The surface that this binder covers, on a MazF-family toxin from Pediococcus, is made of loops, strands and a short stretch of helix. It is rich in lysine and arginine, and one of its loops displays aromatic and aliphatic side chains. The binder is a helical minibinder of 75 residues. Every structure and every conclusion about binding here is computed rather than measured.

Target sequence: MKINDIATAFVRYLKFDDGKRRPILIVKVKNEFVLAFKITSKFASKSKSVRKNYFEITQWKKANLKKPSWVNLNAQPLEFPIKMVGKSFGHLSEKDRVSFYEFLKKRY

Starting binder sequence: DEIDDFFDDFDDAYQDPEGLRFVLRKLIRRYPRAARRVFNELFGPSADGPAMVNRLSKRELQRVIVELLRFLKNN

Predicted complex (target, then binder):
Amino acid sequence: MKINDIATAFVRYLKFDDGKRRPILIVKVKNEFVLAFKITSKFASKSKSVRKNYFEITQWKKANLKKPSWVNLNAQPLEFPIKMVGKSFGHLSEKDRVSFYEFLKKRY
Amino acid sequence: DEIDDFFDDFDDAYQDPEGLRFVLRKLIRRYPRAARRVFNELFGPSADGPAMVNRLSKRELQRVIVELLRFLKNN
């Protein structure tokens, strides 16, 4: 498991105990945990202010995602114990890795 | 699940008052009876929830949405 891998994890809803399993983009790897952002296919239903913090995965097929998808940067990266992360099933294409880095630079 | 989408919307908008108003207006439109109950509980029986949305602070928006989602999840 490495940076820019795409895997699944259970992601808890803010202020609640329940949640759902969804794709995540790995952005940092430690011995016992990873930092990751949520990936979503639901873009058009969001407000304009929320959508500006979504990074488009333009080559989502190369990343082995099933439909157009975005990386959600509206919150800080989430922390997951590595044993709770599903098997990596994809990774960002080279183009999307470069674009993602540029997107992060402009925000911070 | 449709309610799960609203949980995601809330997460996305948590620190954004305009995003929170957008989410709250969608919840009022979709679940008008639940919204009326929560507004009455938090602001009194004469509260006009739809008219109040633009006047609520970020913290009030967060509280209303949390209580509404909690009610919808439990009922």

The binder lays its aspartate-rich first helix across this surface, while its second and fifth helices add contacts. Each design is compared with the baseline, the best design so far, which is initially the starting binder.

We begin with N54D, in the binder's fourth helix, where Asn54 has no steady contact with the target. If this substitution is made, the binder is predicted to bind equally well. The aspartate makes no lasting contact either, so its charge probably goes unnoticed. The baseline stays.

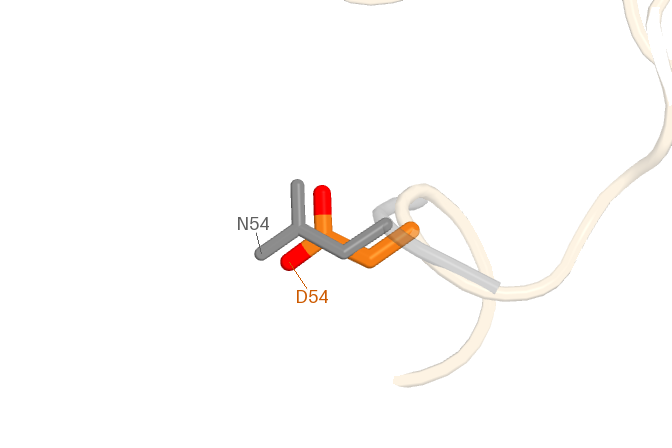
N54D, with no target residue close enough to draw; close-ups show the old side chain in gray, the new in orange and target residues in blue. The close-ups each come from a single predicted structure, whose polar contacts are dashed; the description keeps to bonds found in a majority of the models.

D5N neutralizes Asp5 in the first helix, which lies against the target's Lys42 and forms a salt bridge with it. Predicted binding remains comparable, and the baseline is kept. Asn5 hydrogen-bonds to the same lysine, suggesting that a neutral polar partner suffices here.

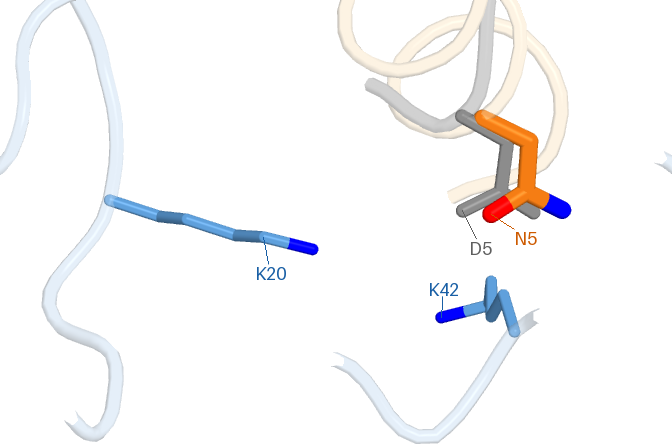
D5N with target Lys20 and Lys42.

L69V shortens Leu69 in the fifth helix, which rests on the target's Phe16. The binder is now predicted to bind less readily, so leucine stays. Val69 still reaches the ring, but nearby contacts shift and the binder's Asp11 loses its salt bridge to target Lys38. Valine, smaller and less suited to helices, may fit this spot less well.

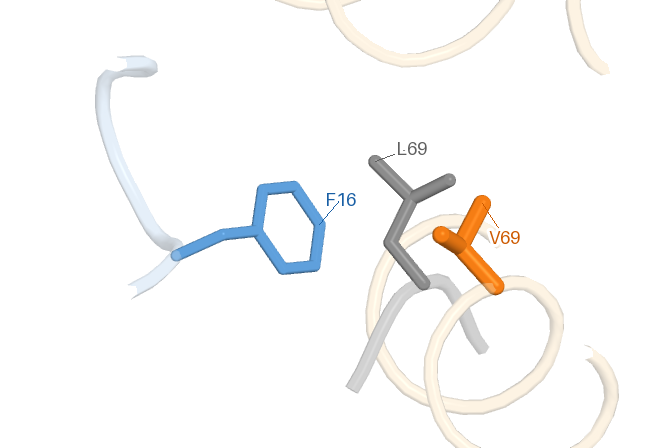
L69V with target Phe16.

F22N replaces Phe22 in the second helix, whose ring lies against the target's Ser47. One would expect this variant to bind about as tightly as the baseline, which is retained. Asn22 has no steady partner, and the binder's Asp11 and Lys26 lose hydrogen bonds to the target backbone. The contacts do not explain why these losses are tolerated.

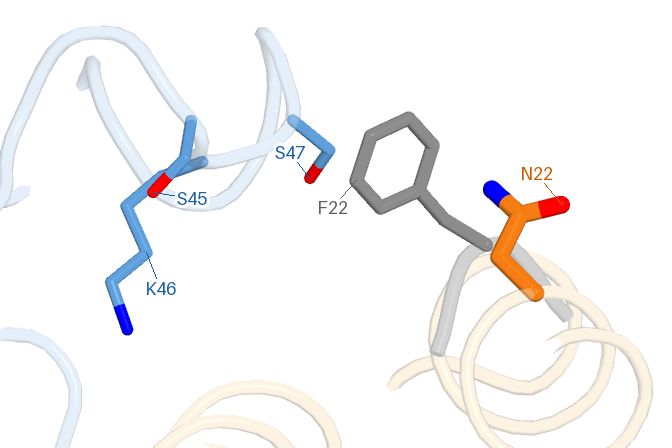
F22N with target Ser45, Lys46 and Ser47.

The next design combines D4Y and F10Y in the first helix. Asp4 leans on and hydrogen-bonds to the target's Tyr13, while Phe10 only grazes its Leu14 and Lys15. With both made, the binder should bind equally well according to the model, and neither is kept. Tyr4 contacts Tyr13 and hydrogen-bonds to target Asp18, while Tyr10 just brushes Leu14. Target Lys38 switches partners from Asp11 to Asp12, and gains and losses may simply balance.

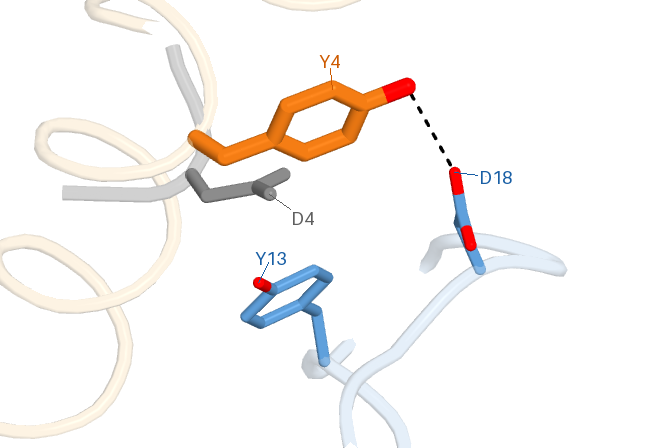
D4Y with target Tyr13 and Asp18.

A13L enlarges Ala13 in the first helix, which scarcely reaches the target's Val50. Computed binding is comparable, leaving the baseline unchanged. Leu13 does settle against Val50, but the binder loses salt bridges to target Lys20 and Lys46 and a hydrogen bond to Ser49. The hydrophobic gain seems to be paid for in polar contacts.

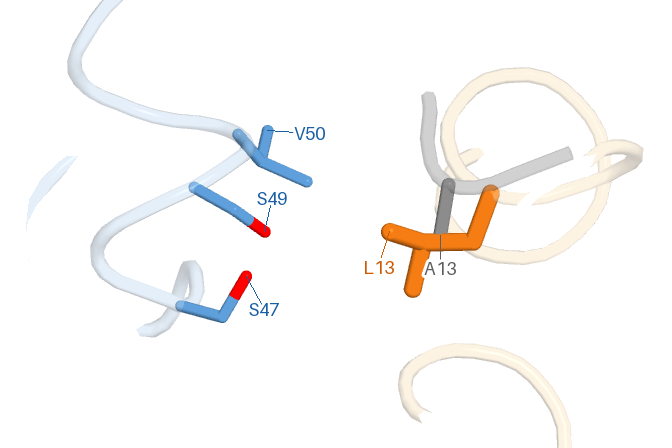
A13L with target Ser47, Ser49 and Val50.

D12T and D16N remove two charges together. Asp12, in the first helix, pairs with the target's Lys46, touches Val50 and hydrogen-bonds to Tyr54 and Asn72; Asp16, in the following loop, hydrogen-bonds to target Ser49. The binder is predicted to bind as before, and the pair is set aside. Thr12 keeps the bond to Asn72 and nestles against Val50, Tyr54 and Asn74, perhaps offsetting the lost salt bridge. Asn16 still bonds to Ser49.

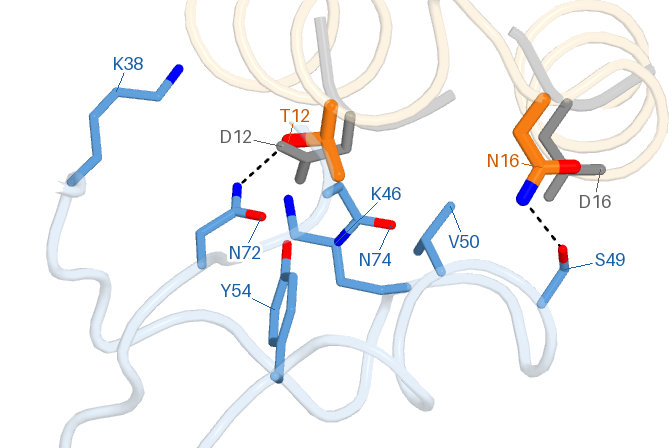
D12T and D16N with target Lys38, Lys46, Ser49, Val50, Tyr54, Asn72 and Asn74.

D16N alone isolates the change at the loop aspartate that bonds to target Ser49. We would expect binding just as tight as that of the baseline, which stands. The hydrogen bond survives, which makes chemical sense: a serine hydroxyl can pair with an amide as well as a carboxylate.

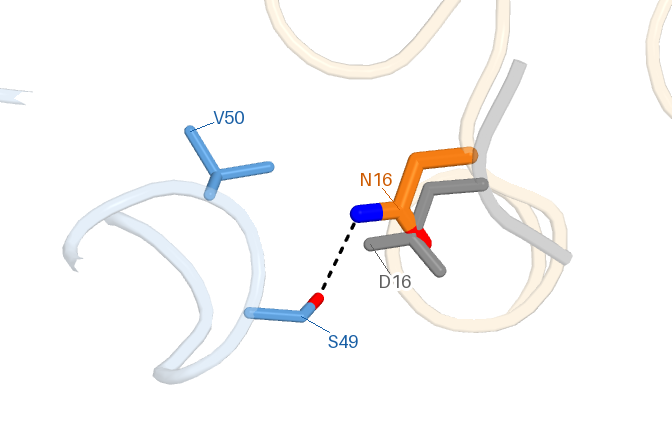
D16N with target Ser49 and Val50.

L69K puts a charge where the binder's Leu69 meets target Phe16. If it is made, the binder is predicted to bind worse, and it is not adopted. The model cannot place this variant reliably, so its contacts are unknown. Taken with valine, the result suggests a preference for a hydrophobic side chain of leucine's reach.

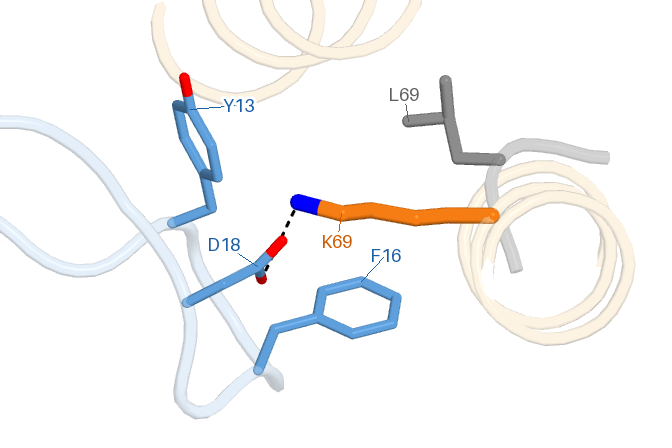
L69K with target Tyr13, Phe16 and Asp18.

D4I and F10D alter the binder's Asp4, which bonds to target Tyr13, and Phe10, at the fringe of target Leu14 and Lys15. Predicted binding deteriorates sharply, so the baseline holds. No trustworthy binding geometry emerges. Another carboxylate on an already acidic helix may be unfavorable, but the two substitutions cannot be separated.

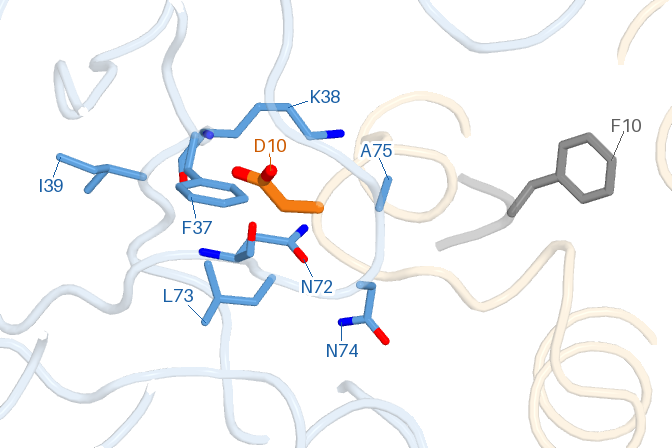
F10D, with the variant laid onto the earlier design's pose, and target Phe37, Lys38, Ile39 and Asn72 through Ala75.

Y31F and G49P change a binder loop and the fourth helix, at residues with no steady target contact. The binder is expected to bind as before, and neither is carried forward. The new residues also stay clear of the target, the likely reason that little changes.

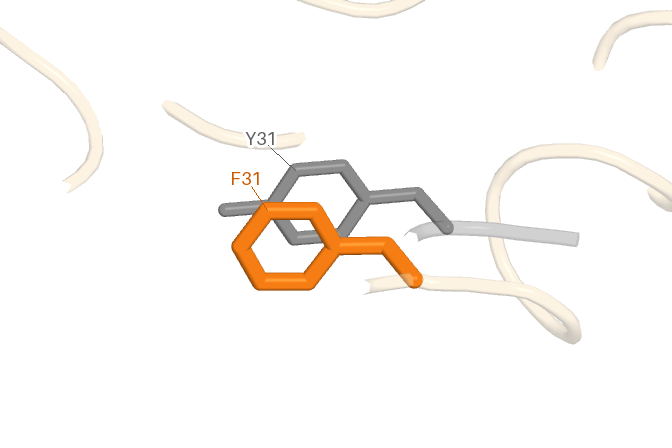
Y31F, with no target residue close enough to draw.

R70Y replaces Arg70 in the fifth helix, which lightly touches the target's Phe16. One would expect the variant to bind just as tightly, so arginine remains. Tyr70 is equally marginal: placing one ring near another evidently does not guarantee that they stack.

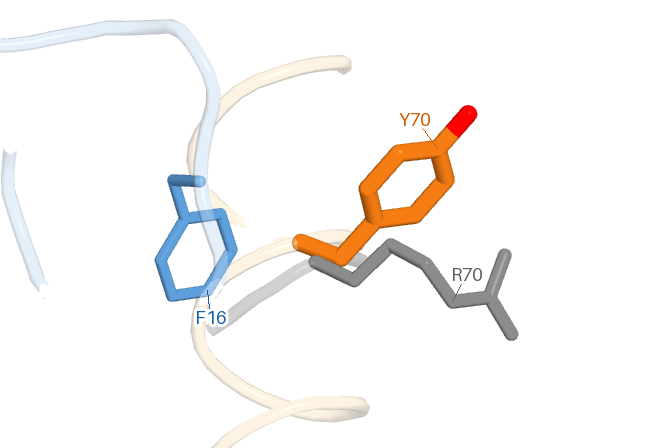
R70Y with target Phe16.

F10Q comes with K73N. The binder's Phe10 skims target Leu14 and Lys15, and Lys73, in the fifth helix, forms a salt bridge with target Asp18. If both are made, predicted binding is far worse, and the baseline is unchanged. The complex is too uncertain for contacts to be read. Losing the ring, the salt bridge or both could be responsible.

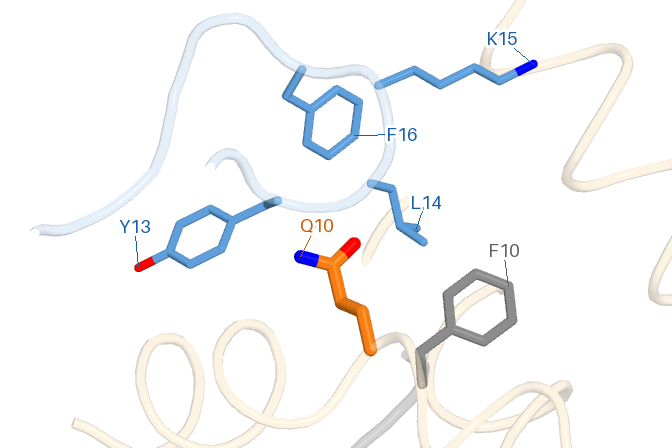
F10Q with target Tyr13, Leu14, Lys15 and Phe16.

F10R changes only the binder's Phe10, with its glancing contact to target Leu14 and Lys15. Predicted binding improves, and this design becomes the baseline. Arg10 lies along Leu14 and hydrogen-bonds to its backbone, while the binder's Arg70 and Lys73 close in on target Phe16. Some contacts with target Lys15 and Lys38 are lost. Arginine probably suits the site because it joins a long nonpolar stem to a hydrogen-bonding tip, a combination that the shorter glutamine and aspartate lack.

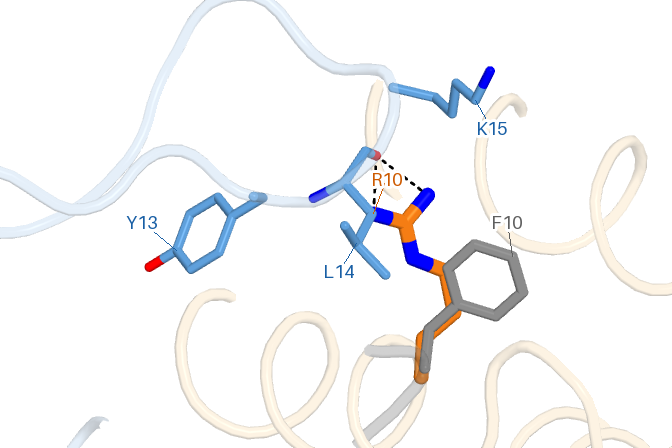
F10R with target Tyr13, Leu14 and Lys15.

On this baseline come F7K and Y31F. Phe7, in the first helix, sits against the target's Tyr13 and Phe16, while Tyr31 lies away from the interface. The binder is now predicted to bind more readily, and both substitutions are carried forward. Lys7 keeps both aromatic contacts and adds a salt bridge to target Asp18; the binder's Arg10 also reaches Phe16, and Asp12 pairs with target Lys38. Since Phe31 makes no steady contact, Lys7 is the likelier cause, though it is not tested alone.

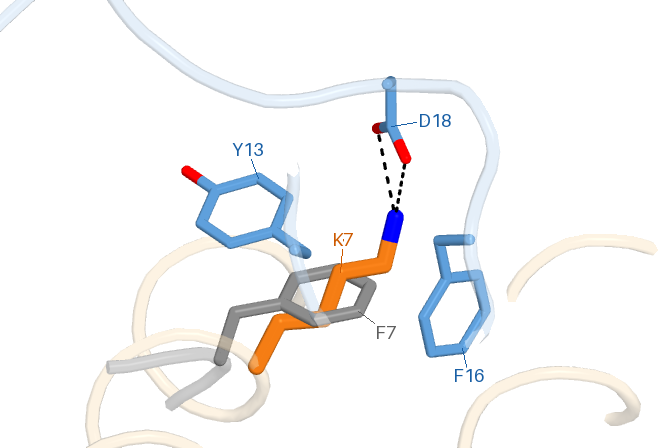
F7K with target Tyr13, Phe16 and Asp18.

D11A trims Asp11 in the first helix, which fits against the target's Tyr13 and Leu14 and hydrogen-bonds to the Leu14 backbone. One would expect this variant to bind far more weakly than the baseline, so aspartate stays. Ala11 hardly reaches Leu14 or Lys38, and the binder's Arg10 and Arg70 both leave target Phe16. Asp11 appears to hold the helix in register with this loop.

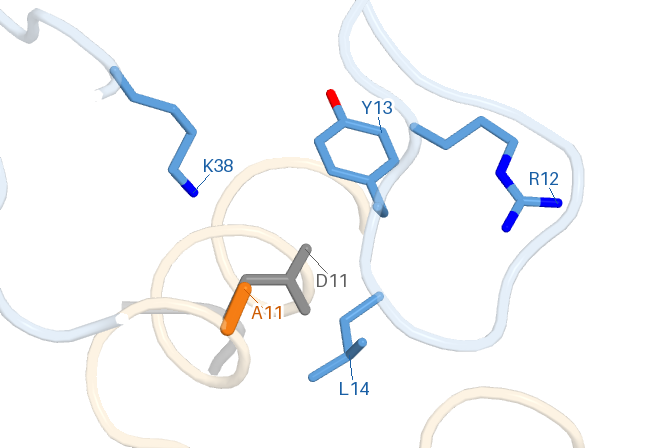
D11A with target Arg12, Tyr13, Leu14 and Lys38.

D1S and D9S remove two acids: Asp1, at the binder's N-terminus without a steady partner, and Asp9, which forms a salt bridge from the first helix to target Lys46. If both are made, the binder is predicted to bind much worse, and neither is kept. The model finds no dependable placement. The lost salt bridge is a plausible cause, but reduced negative charge or helix stability could also matter.

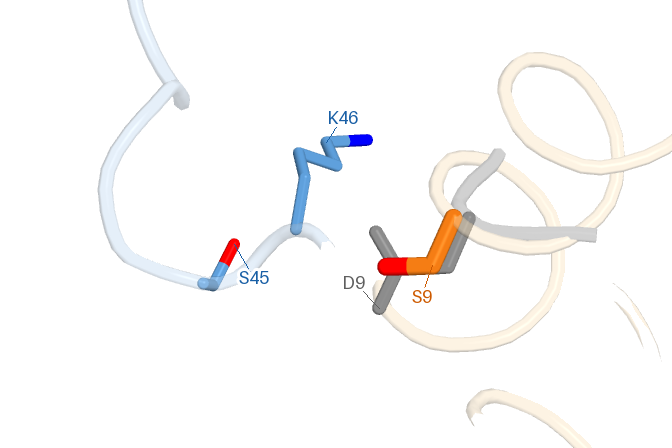
D9S, with the variant laid onto the earlier design's pose, and target Ser45 and Lys46.

D4N neutralizes the binder's Asp4, which in this baseline touches target Tyr13 and sits near the like charge of target Asp18. Predicted binding remains comparable, and the baseline stays. Asn4 keeps the Tyr13 contact and removes the repulsion, which therefore seems to cost little.

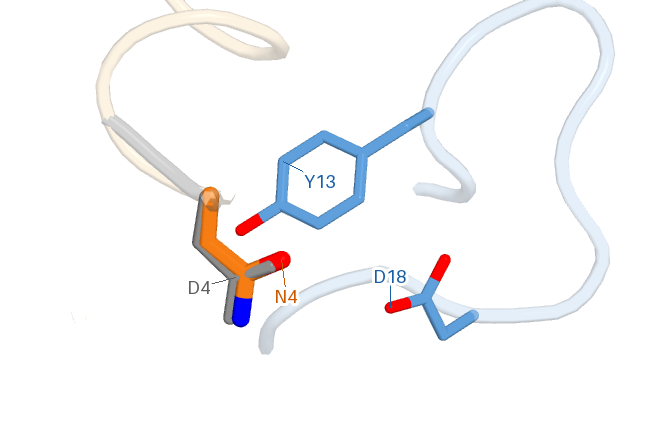
D4N with target Tyr13 and Asp18.

F22G strips away the second-helix ring that meets target Ser47. The binder is now expected to bind far less readily, so phenylalanine is retained. Gly22 makes no steady contact, and the binder's Val66 loses touch with target Lys15. Asparagine also gave up Ser47, on the earlier baseline, without a predicted penalty, so the likelier explanation is that glycine destabilizes the helix.

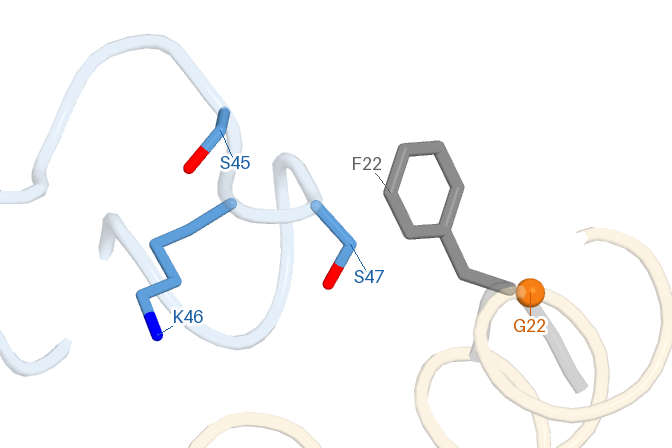
F22G with target Ser45, Lys46 and Ser47.

The best design overall carries F7K, F10R and Y31F. It is predicted to bind far better than the starting binder, with a confidently modelled interface.

Final binder sequence: DEIDDFKDDRDDAYQDPEGLRFVLRKLIRRFPRAARRVFNELFGPSADGPAMVNRLSKRELQRVIVELLRFLKNN

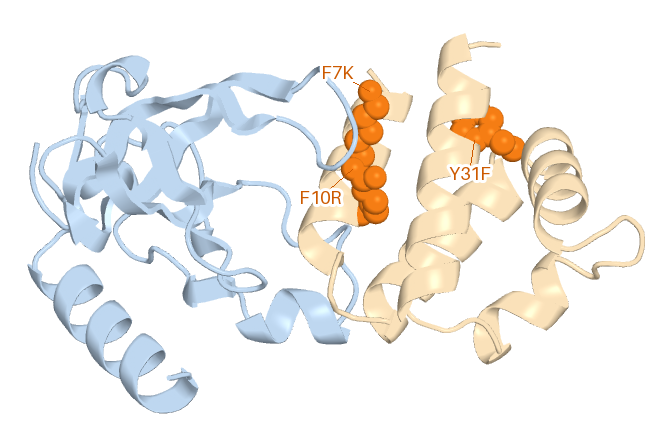
The final complex, with the target pale blue, the binder pale orange and side chains that differ from the start as orange spheres.

What, then, does this target want? Along its loop from Tyr13 to Asp18, the predictions favor long, basic side chains that offer both nonpolar contact and a polar tip: arginine at binder position 10 and, less certainly, lysine at 7. They also favor Asp11 to grip the Leu14 backbone and Leu69 to cover Phe16.

Opposite the target's basic residues, the favored designs keep an acidic face, with Asp8 and probably Asp9 forming salt bridges. Binder positions 4, 5 and 16 each accept asparagine, and position 12 tolerates threonine alongside D16N. Extra bulk at 13 or a ring at 70 brings no predicted gain. The predictions argue against alanine at 11, valine or lysine at 69 and glycine at 22, and against the pairs D4I with F10D, F10Q with K73N, and D1S with D9S.